The target is YiaG, a DNA-binding transcriptional regulator from Rhodocyclus tenuis. Its site comprises parts of two helices, the loop joining them, and a separate loop near the start of the chain.

Target sequence: MKSINAKTVSGADALALRREKKLNQAQFWGPIGVTQSGGSRYENGRNLPKPIRLLLAIAHGSEADSKKAVAQIRGEAS

Starting antibody Fv: VH: EVQLLESGGGLVRPGGSLRLSCAASEFSISNDQLVWVRQAPGKGLEWVSAISPNGGYTYYADSVKSRFTISRDNSKNTLYLQMNSLRAEDTAVYYCARQRSGSDPVPALWGRGTLVTVSS VL: QSVLTQPPSVSAAPGQKVAVSCSGSSSNIGLYHVSWYQQLPGTAPKLLIYDDDSRPSGIPDRFSGSKSGTSATLGITGLQTGDEADYYCGTSDYSLDADVFGGGTRLTVL

Backbone model:
Amino acid sequence: MKSINAKTVSGADALALRREKKLNQAQFWGPIGVTQSGGSRYENGRNLPKPIRLLLAIAHGSEADSKKAVAQIRGEAS
Amino acid sequence: EVQLLESGGGLVRPGGSLRLSCAASEFSISNDQLVWVRQAPGKGLEWVSAISPNGGYTYYADSVKSRFTISRDNSKNTLYLQMNSLRAEDTAVYYCARQRSGSDPVPALWGRGTLVTVSS
Amino acid sequence: QSVLTQPPSVSAAPGQKVAVSCSGSSSNIGLYHVSWYQQLPGTAPKLLIYDDDSRPSGIPDRFSGSKSGTSATLGITGLQTGDEADYYCGTSDYSLDADVFGGGTRLTVL
């Protein structure tokens, strides 16, 4: 599984990851508070705002990705 | 050479229409978000419109909404901008661009531009 | 007027350094990455910086980008006369549901 970098993850990366996990849009985006239609827009080229990039790493990334994103939010990453 | 070439610019009266084309050479546009950016003479850059790789999502600046239609034909490797109800303030050089992939797609490969002049 | 504010002009001597600022808001720079473009006279724009601080292949490292809060800066060191151009910042804006450019900064190398 490809790691998720919260600084650089894109909507296209999210789409690829969702398909790899075999989830529908509601299953993938719902846990981070994004509607199915909002998720569809992101997957099709609308830029991800910073909070959503962080939440993608936390919700769908590896344990290491999640810890890194949480540390960034808490001001611990540098 | 990898390039984008715009065409279809010219002189048109207010209220008229033009269709711009942007042909890609030596790469396929099929996986790219594409964008139109314009620049009025002596002025800065203005984002006009964008289109998703499969054409399913289109985006427009408020200044052109309902008057301009972006489209693409991936089989012809070409991007289009249909401009209707043209106004003097639409006078500009129109660039097409391929967005680079990354966290936020941004225009990286630019065409040379085509001049649209709207004048009586 | 653009929602991204840039100084209209900056200048410095060859070999020196200059900074071009881009001031935005929590609806644009605060949420999205910043890109920078160089436009030489009579030519199409060229991408210099993407993702706040990354350089495409072929852009020398004397061009740098940074971001703090709702502002971004393009740094140019070792100025050359060929750097004389207009420079634009760009980003997305959540409230406008659109992409936006700054008004542009003309760099003169004296």
């Amino acid at each position: 599984m490809k790691s998720i970098n919260a600084k650089t993850v894109s909507g296209a990366d999210a789409l690829a990851l969702r398909r790899e996990k075999k989830l529908n849009q509601a299953q993938f985006w719902g846990p981070i508070g994004v509607t199915q239609s909002g998720g569809s827009r992101y997957e099709n080229g609308r830029n991800l705002p910073k909070p959503i990039r962080l939440l993608l790493a936390i919700a769908h990334g590896s344990e290491a990705d999640s810890k890194k994103a949480v540390a960034q939010i808490r001001g611990e990453a540098s | 050479e990898v390039q984008l070439l715009e065409s279809g610019g010219g002189l048109v009266r207010p209220g008229g229409s033009l269709r711009l084309s942007c042909a890609a050479s030596e790469f396929s546009i099929s996986n790219d978000q594409l964008v139109w950016v314009r620049q009025a003479p002596g002025k800065g850059l203005e984002w006009v419109s964008a289109i998703s790789p499969n054409g399913g999502y289109t985006y427009y600046a408020d200044s052109v909404k309902s008057r301009f239609t972006i489209s693409r034909d991936n089989s012809k490797n070409t991007l289009y901008l249909q401009m209707n109800s043209l106004r003097a303030e639409d006078t500009a050089v129109y660039y097409c661009a391929r967005q680079r992939s990354g966290s936020d797609p941004v225009p990286a490969l630019w065409g040379r531009g085509t001049l649209v002049t709207v004048s009586s | 007027q653009s929602v991204l504010t840039q100084p209209p002009s900056v200048s410095a001597a060859p070999g020196q350094k200059v900074a071009v600022s881009c001031s935005g808001s929590s609806s644009n720079i605060g949420l999205y990455h910043v890109s920078w473009y160089q436009q030489l006279p009579g030519t199409a724009p060229k991408l210099l910086i993407y993702d706040d601080d990354s350089r495409p292949s072929g852009i020398p490292d004397r061009f740098s980008g940074s971001k703090s809060g709702t502002s971004a800066t393009l740094g140019i060191t070792g100025l050359q006369t060929g750097d004389e151009a207009d420079y634009y910042c760009g980003t997305s804006d959540y409230s406008l549901d659109a992409d936006v450019f700054g008004g542009g900064t003309r760099l003169t190398v004296l």

On the target, the joining loop spans Gly45 to Pro49, and the separate loop spans Lys7 to Ser10. Antibody residues carry H: or L: for heavy or light and are numbered sequentially along each chain; target residues have no prefix. Every structure and every effect on binding here is computed rather than measured.

We begin with H:Y59W and L:D99R. H:Tyr59 rests against Arg46, while L:Asp99 grazes Arg46 and Asn47. Would you call this variant a gain or a loss for predicted binding? Seemingly a gain, and both replacements are carried forward.

The tryptophan still lies against Arg46, and its broader ring may suit the flat guanidinium group. L:Arg99 only brushes Asn47. Nearby, H:Asp104 now hydrogen-bonds to Asn47, while L:Asp97 loses its salt bridge to Arg41. Either replacement could be responsible.

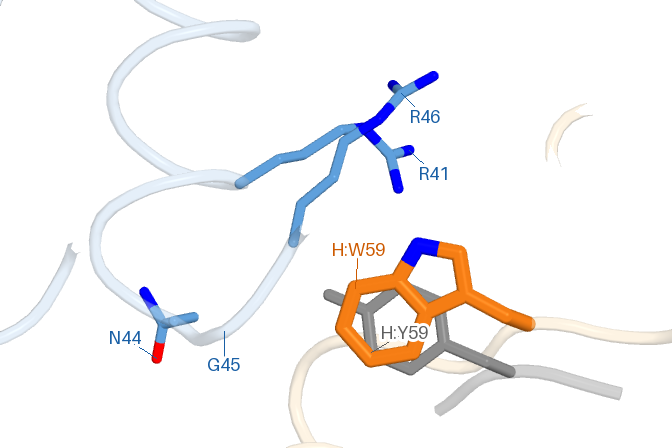
H:Y59W beside Arg41, Asn44, Gly45 and Arg46, with the old side chain gray, the new one orange and target residues blue. The close-ups each come from a single predicted structure, whose polar contacts are dashed; the discussion ignores those that don't recur across predictions.

Now take H:Y57G with L:H33A. H:Tyr57 hydrogen-bonds to Ser40 and lies along Ser40, Arg41 and Asn44; L:His33 bonds to the Lys7 backbone and touches Lys7 and Arg53. Is modelled binding stronger or weaker? Much weaker than in the best design so far.

Glycine scarcely reaches Asn44, and alanine holds no lasting contact. Removing both rings probably strips support from two parts of the site, outweighing the contacts gained elsewhere.

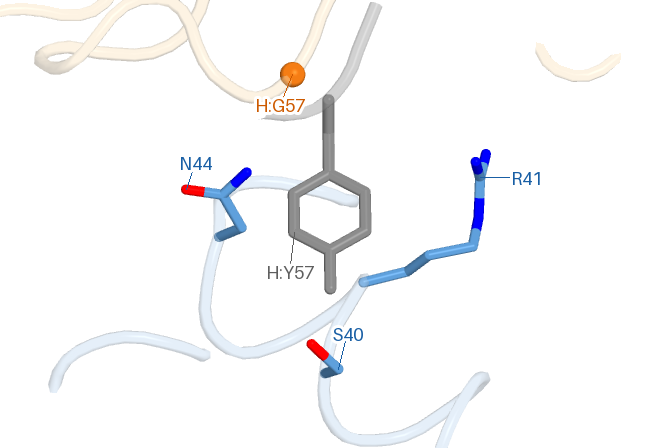
H:Y57G with target Ser40, Arg41 and Asn44.

L:Tyr32 covers Asn47, Leu48 and Pro49, next to where L:His33 meets Lys7 and Arg53. What is the likely effect of L:Y32F with L:H33S? A predicted loss in binding.

Phenylalanine covers the same residues, but serine loses touch with the target. That points toward the missing histidine, although the tyrosine's hydroxyl may matter too.

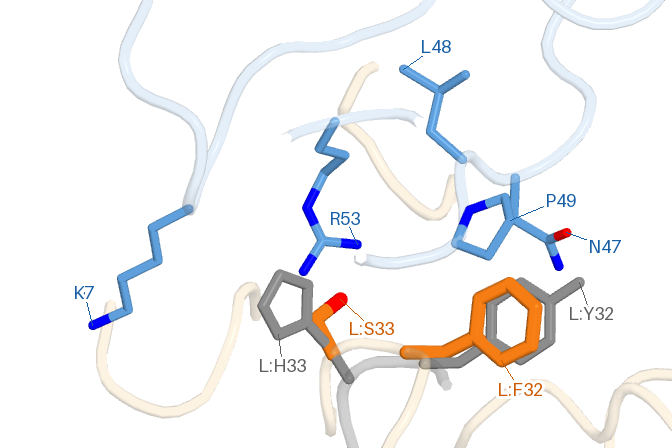
L:Y32F and L:H33S with target Lys7, Asn47, Leu48, Pro49 and Arg53.

H:Asn54 has no stable contact, whereas L:Leu31 touches Pro51 and shares a backbone hydrogen bond with Lys50. Does predicted binding survive H:N54Y and L:L31M intact? Yes, about unchanged, and the best design so far stands.

H:Tyr54 finds no partner either. Methionine keeps the backbone bond and leans on Pro49 instead, so one hydrophobic contact apparently substitutes for another.

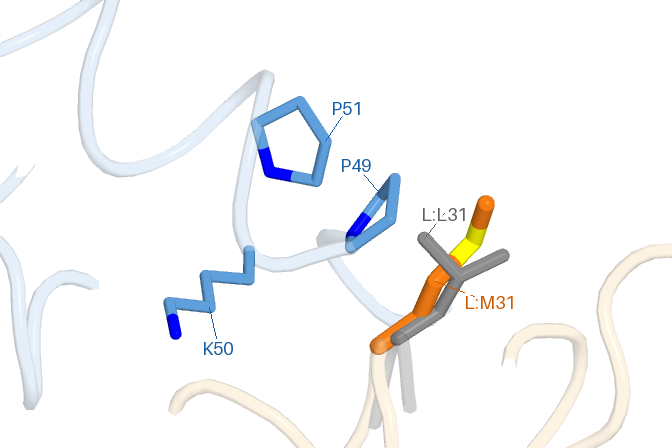
L:L31M with target Pro49, Lys50 and Pro51.

Consider L:H33D with L:D51L, replacing the histidine against Lys7 and Arg53 and an aspartate that skims Lys7. Do you expect a gain or a loss? Seemingly neither; the prediction is a wash, and neither replacement is kept.

L:Asp33 forms salt bridges with Lys50 and Arg53, and the leucine grazes Lys7 and Thr8. Meanwhile H:Tyr57 lets go of Ser40, and H:Trp59 of Arg46. The new charge pairs may just offset those losses.

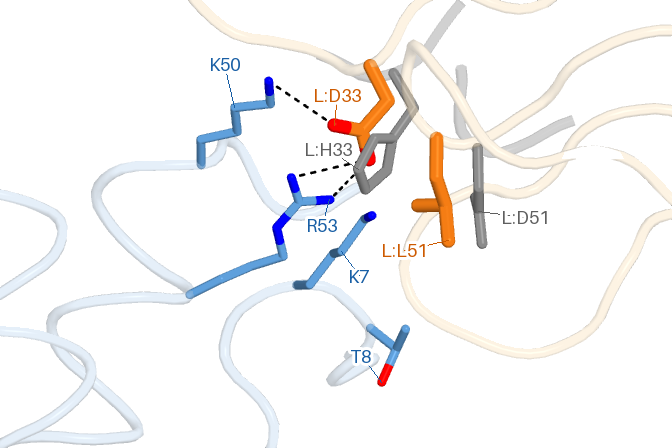
L:H33D and L:D51L with target Lys7, Thr8, Lys50 and Arg53.

H:Ser103 sits against Thr8, and L:Asp97 forms a salt bridge with Arg46. Which word fits predicted binding after H:S103Y and L:D97P, stronger or weaker? Far weaker.

No reliable bound arrangement emerges, leaving no contacts to read. Tyrosine may crowd the serine's space, while proline removes a complementary charge and constrains the backbone of CDR-L3.

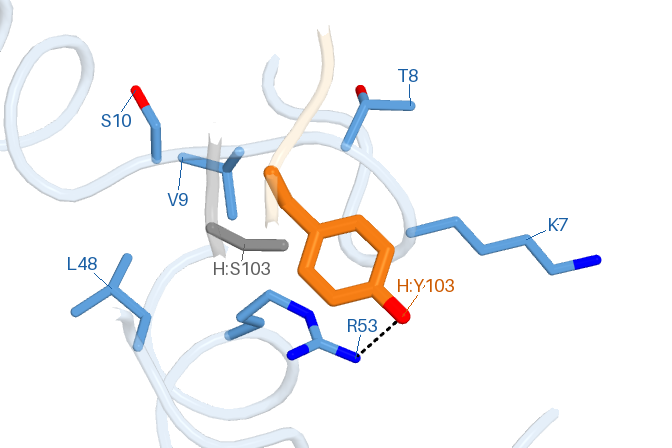
H:S103Y with target Lys7 to Ser10, Leu48 and Arg53.

The next variant pairs H:S103T, at that same contact with Thr8, with L:S92L, where serine hydrogen-bonds to Asn47. What effect should we expect? A large loss in computed binding.

The antibody again cannot be placed with confidence. Leucine's side chain cannot bond to Asn47 as serine's does, which is a plausible cause, but threonine's extra methyl group could also contribute.

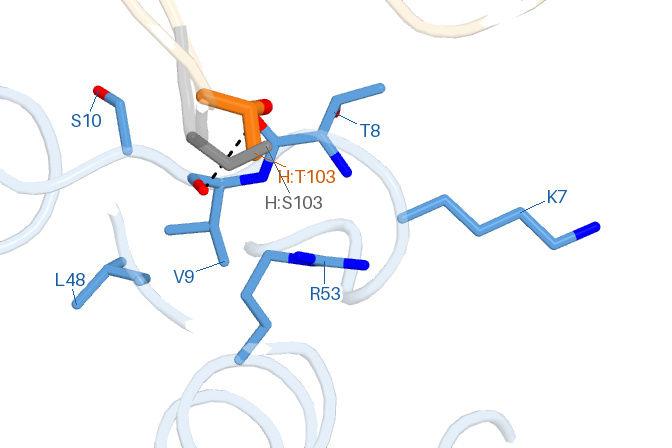
H:S103T with target Lys7 to Ser10, Leu48 and Arg53.

Suppose we make H:S103W beside Thr8, together with L:R99T, whose arginine lightly touches Asn47. Does modelled binding come through intact? No, it weakens.

Tryptophan leaves Thr8 and merely brushes Ser10 and Ala12. Threonine has no steady partner, and H:Asp104 loses its hydrogen bond to Asn47. The large ring perhaps cannot settle where serine does.

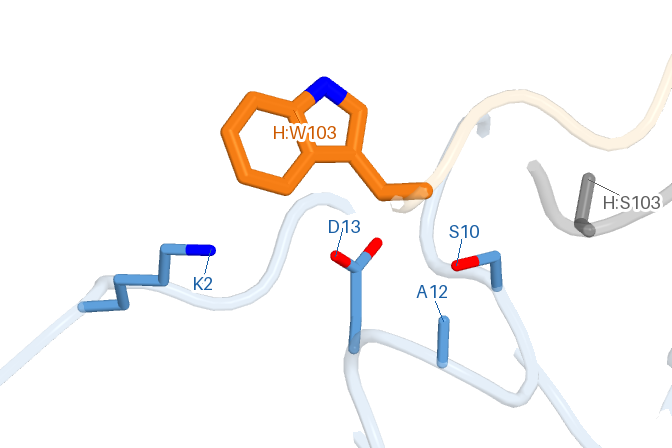
H:S103W with target Lys2, Ser10, Ala12 and Asp13, the old binder laid onto the new pose.

H:Pro53 just reaches Asn44, and H:Ser103 still meets Thr8. In your view, is H:P53T with H:S103I a gain or a loss for predicted binding? Seemingly a loss.

Threonine makes no lasting contact. Isoleucine stays against Thr8, yet L:His33 no longer packs against Lys7, L:Asp53 loses its salt bridge to that lysine, and H:Asp104 loses its bond to Asn47. Added bulk may preserve the local contact while displacing its neighbours.

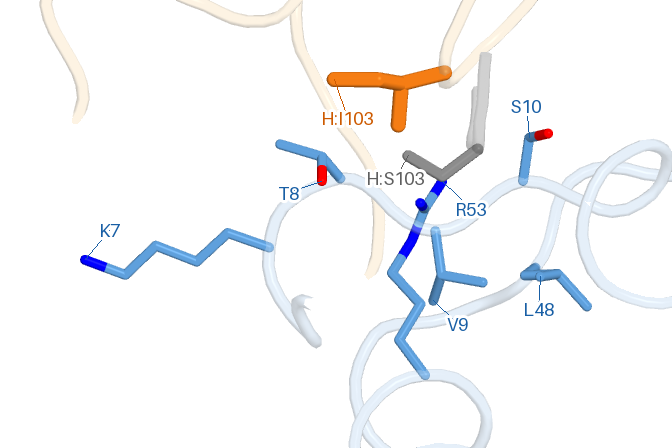
H:S103I with target Lys7 to Ser10, Leu48 and Arg53.

Back in CDR-L1, L:Leu31 meets Lys50 and Pro51, while L:Tyr32 spans Asn47 to Pro49. Do L:L31I and L:Y32V make computed binding stronger or weaker? Weaker by a wide margin.

The modelled complex is too uncertain to inspect. Valine lacks the ring's broad surface, and two adjacent side chains branching close to the backbone might distort the loop that bonds to Lys50.

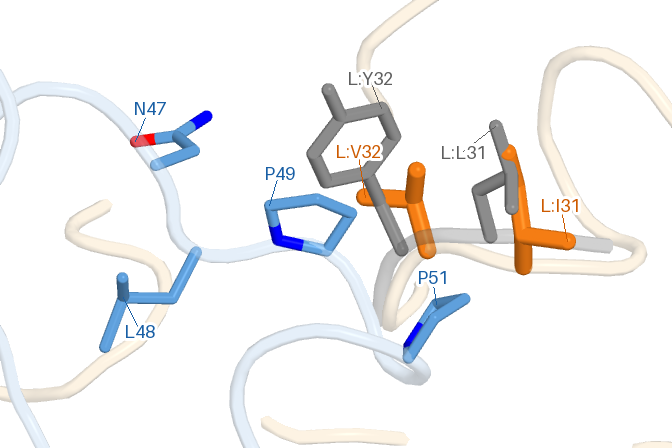
L:L31I and L:Y32V laid onto the earlier design's pose, with target Asn47, Leu48, Pro49 and Pro51.

H:Gln33 hydrogen-bonds to the Gly45 backbone, and H:Trp59 rests on Arg46. What is the likely result of H:Q33Y with the reversion H:W59Y? A loss in predicted binding.

H:Tyr33 lies against Asn44 and Gly45 and bonds to both backbones, and H:Tyr59 bonds to the Asn44 backbone. However, the ring contact with Arg46 goes, as do H:Tyr57's packing against Ser40 and H:Asp104's bond to Asn47. The new hydrogen bonds apparently do not repay what is lost.

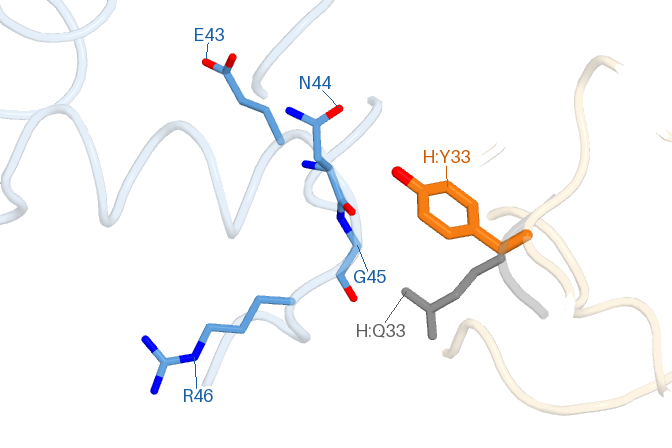
H:Q33Y with target Glu43, Asn44, Gly45 and Arg46.

Now combine H:N54H, at a position without a steady partner, with L:Y32F, in the ring covering Asn47 to Pro49. Does predicted binding hold up? No, it weakens.

Histidine remains unengaged and phenylalanine keeps the same neighbours, so the contacts do not explain this. Both variants containing L:Y32F fare worse, which suggests a role for the hydroxyl without isolating it.

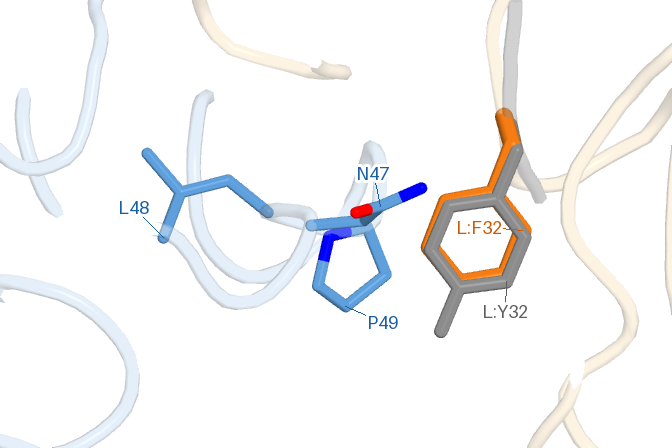
L:Y32F with target Asn47, Leu48 and Pro49.

In CDR-H2, H:Ser52 and H:Pro53 each make only glancing contact with Asn44. Would you judge H:S52N with H:P53I a gain or a loss for modelled binding? Seemingly a gain, and this becomes the best design so far.

Asparagine hydrogen-bonds to the Asn44 backbone, though H:Tyr57 stops packing against Ser40. The amide's longer reach plausibly helps. Isoleucine has no stable contact, but removing proline might let the loop adjust, so we cannot divide the credit.

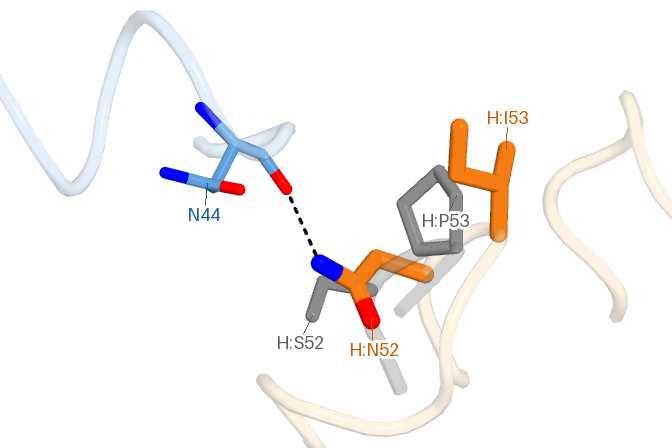
H:S52N and H:P53I with target Asn44.

On that design, try H:S103E and L:L31W. The serine touches Thr8; the leucine lies against Pro49 and Pro51 and bonds through its backbone to Lys50. Is predicted binding stronger or weaker? Much weaker.

There is no trustworthy pose to examine. Glutamate might seem suited to nearby Lys7 and Arg53, but both replacements add bulk, and either may obstruct a close approach.

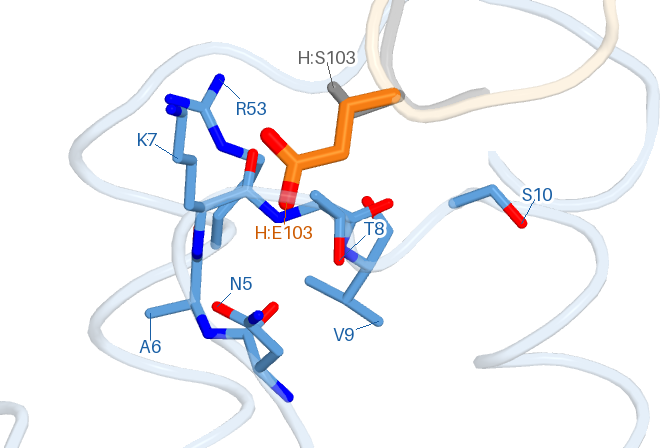
H:S103E laid onto the earlier design's pose, with target Asn5 to Ser10 and Arg53.

Neither H:Val106 in CDR-H3 nor L:Ser54 in CDR-L2 touches the target consistently. What do H:V106P and L:S54D likely do? They bring a predicted gain in binding, and both are kept.

L:Asp54 forms a salt bridge with Lys7, joining L:Asp53, which plausibly gives the lysine a more complementary acidic surface. L:Asp51 gains a backbone hydrogen bond to Lys7 and H:Ser103 meets Arg53, although H:Asp104 loses its bond to Asn47. Proline has no steady contact but could help by stiffening its loop.

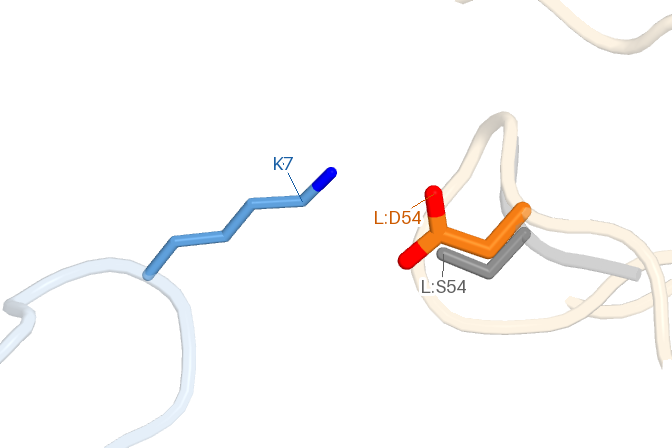
L:S54D with target Lys7.

L:Leu31 and L:Tyr32 together still cover Asn47 through Pro51, including the backbone bond to Lys50. Does computed binding survive L:L31P and L:Y32N intact? No, it weakens greatly.

No dependable complex is predicted. Proline restricts the backbone and lacks its amide hydrogen, while asparagine gives up the aromatic surface; either could undo the fit of this loop.

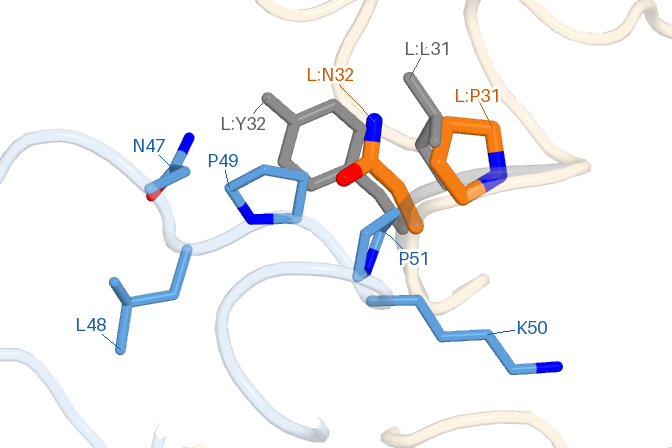
L:L31P and L:Y32N laid onto the earlier design's pose, with target Asn47 to Pro51.

The best design overall therefore carries H:S52N, H:P53I, H:Y59W, H:V106P, L:S54D and L:D99R. Its predicted binding is far better than that of the start, with moderate confidence in the modelled interface.

Final sequence: VH: EVQLLESGGGLVRPGGSLRLSCAASEFSISNDQLVWVRQAPGKGLEWVSAININGGYTWYADSVKSRFTISRDNSKNTLYLQMNSLRAEDTAVYYCARQRSGSDPPPALWGRGTLVTVSS VL: QSVLTQPPSVSAAPGQKVAVSCSGSSSNIGLYHVSWYQQLPGTAPKLLIYDDDDRPSGIPDRFSGSKSGTSATLGITGLQTGDEADYYCGTSDYSLDARVFGGGTRLTVL

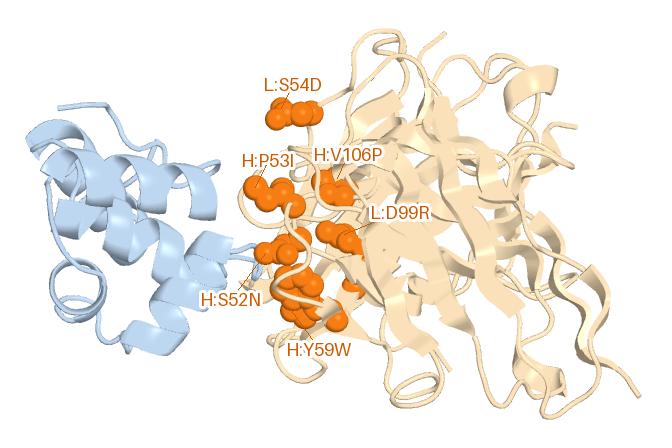
The whole final complex, with the target pale blue, the binder pale orange and side chains that differ from the start as orange spheres.

So what does this target want from a binder? Along Asn47 to Pro51, the predictions favor a hydrophobic residue such as leucine or methionine at L:31, with its backbone bonded to Lys50, and tyrosine at L:32. They favor small polar residues nearby: L:Ser92 bonds to Asn47, and H:Ser103 touches Arg53 and, in the final design, pairs backbone to backbone with Leu48.

Around Arg41 to Arg46, they favor the rings of H:Tyr57 and H:Trp59, an amide at H:52 reaching the Asn44 backbone, and L:Asp97 opposite Arg46. For Lys7, they favor an acidic patch of L:Asp51, L:Asp53 and L:Asp54, alongside a residue at L:33 that engages the basic surface, as histidine does.

They argue against enlarging H:Ser103 or L:Ser92, trimming H:Tyr57 or L:His33 to a tiny residue, replacing L:Tyr32, and putting proline at L:31 or L:97. Because the replacements all come in pairs, each preference for a single position remains an inference.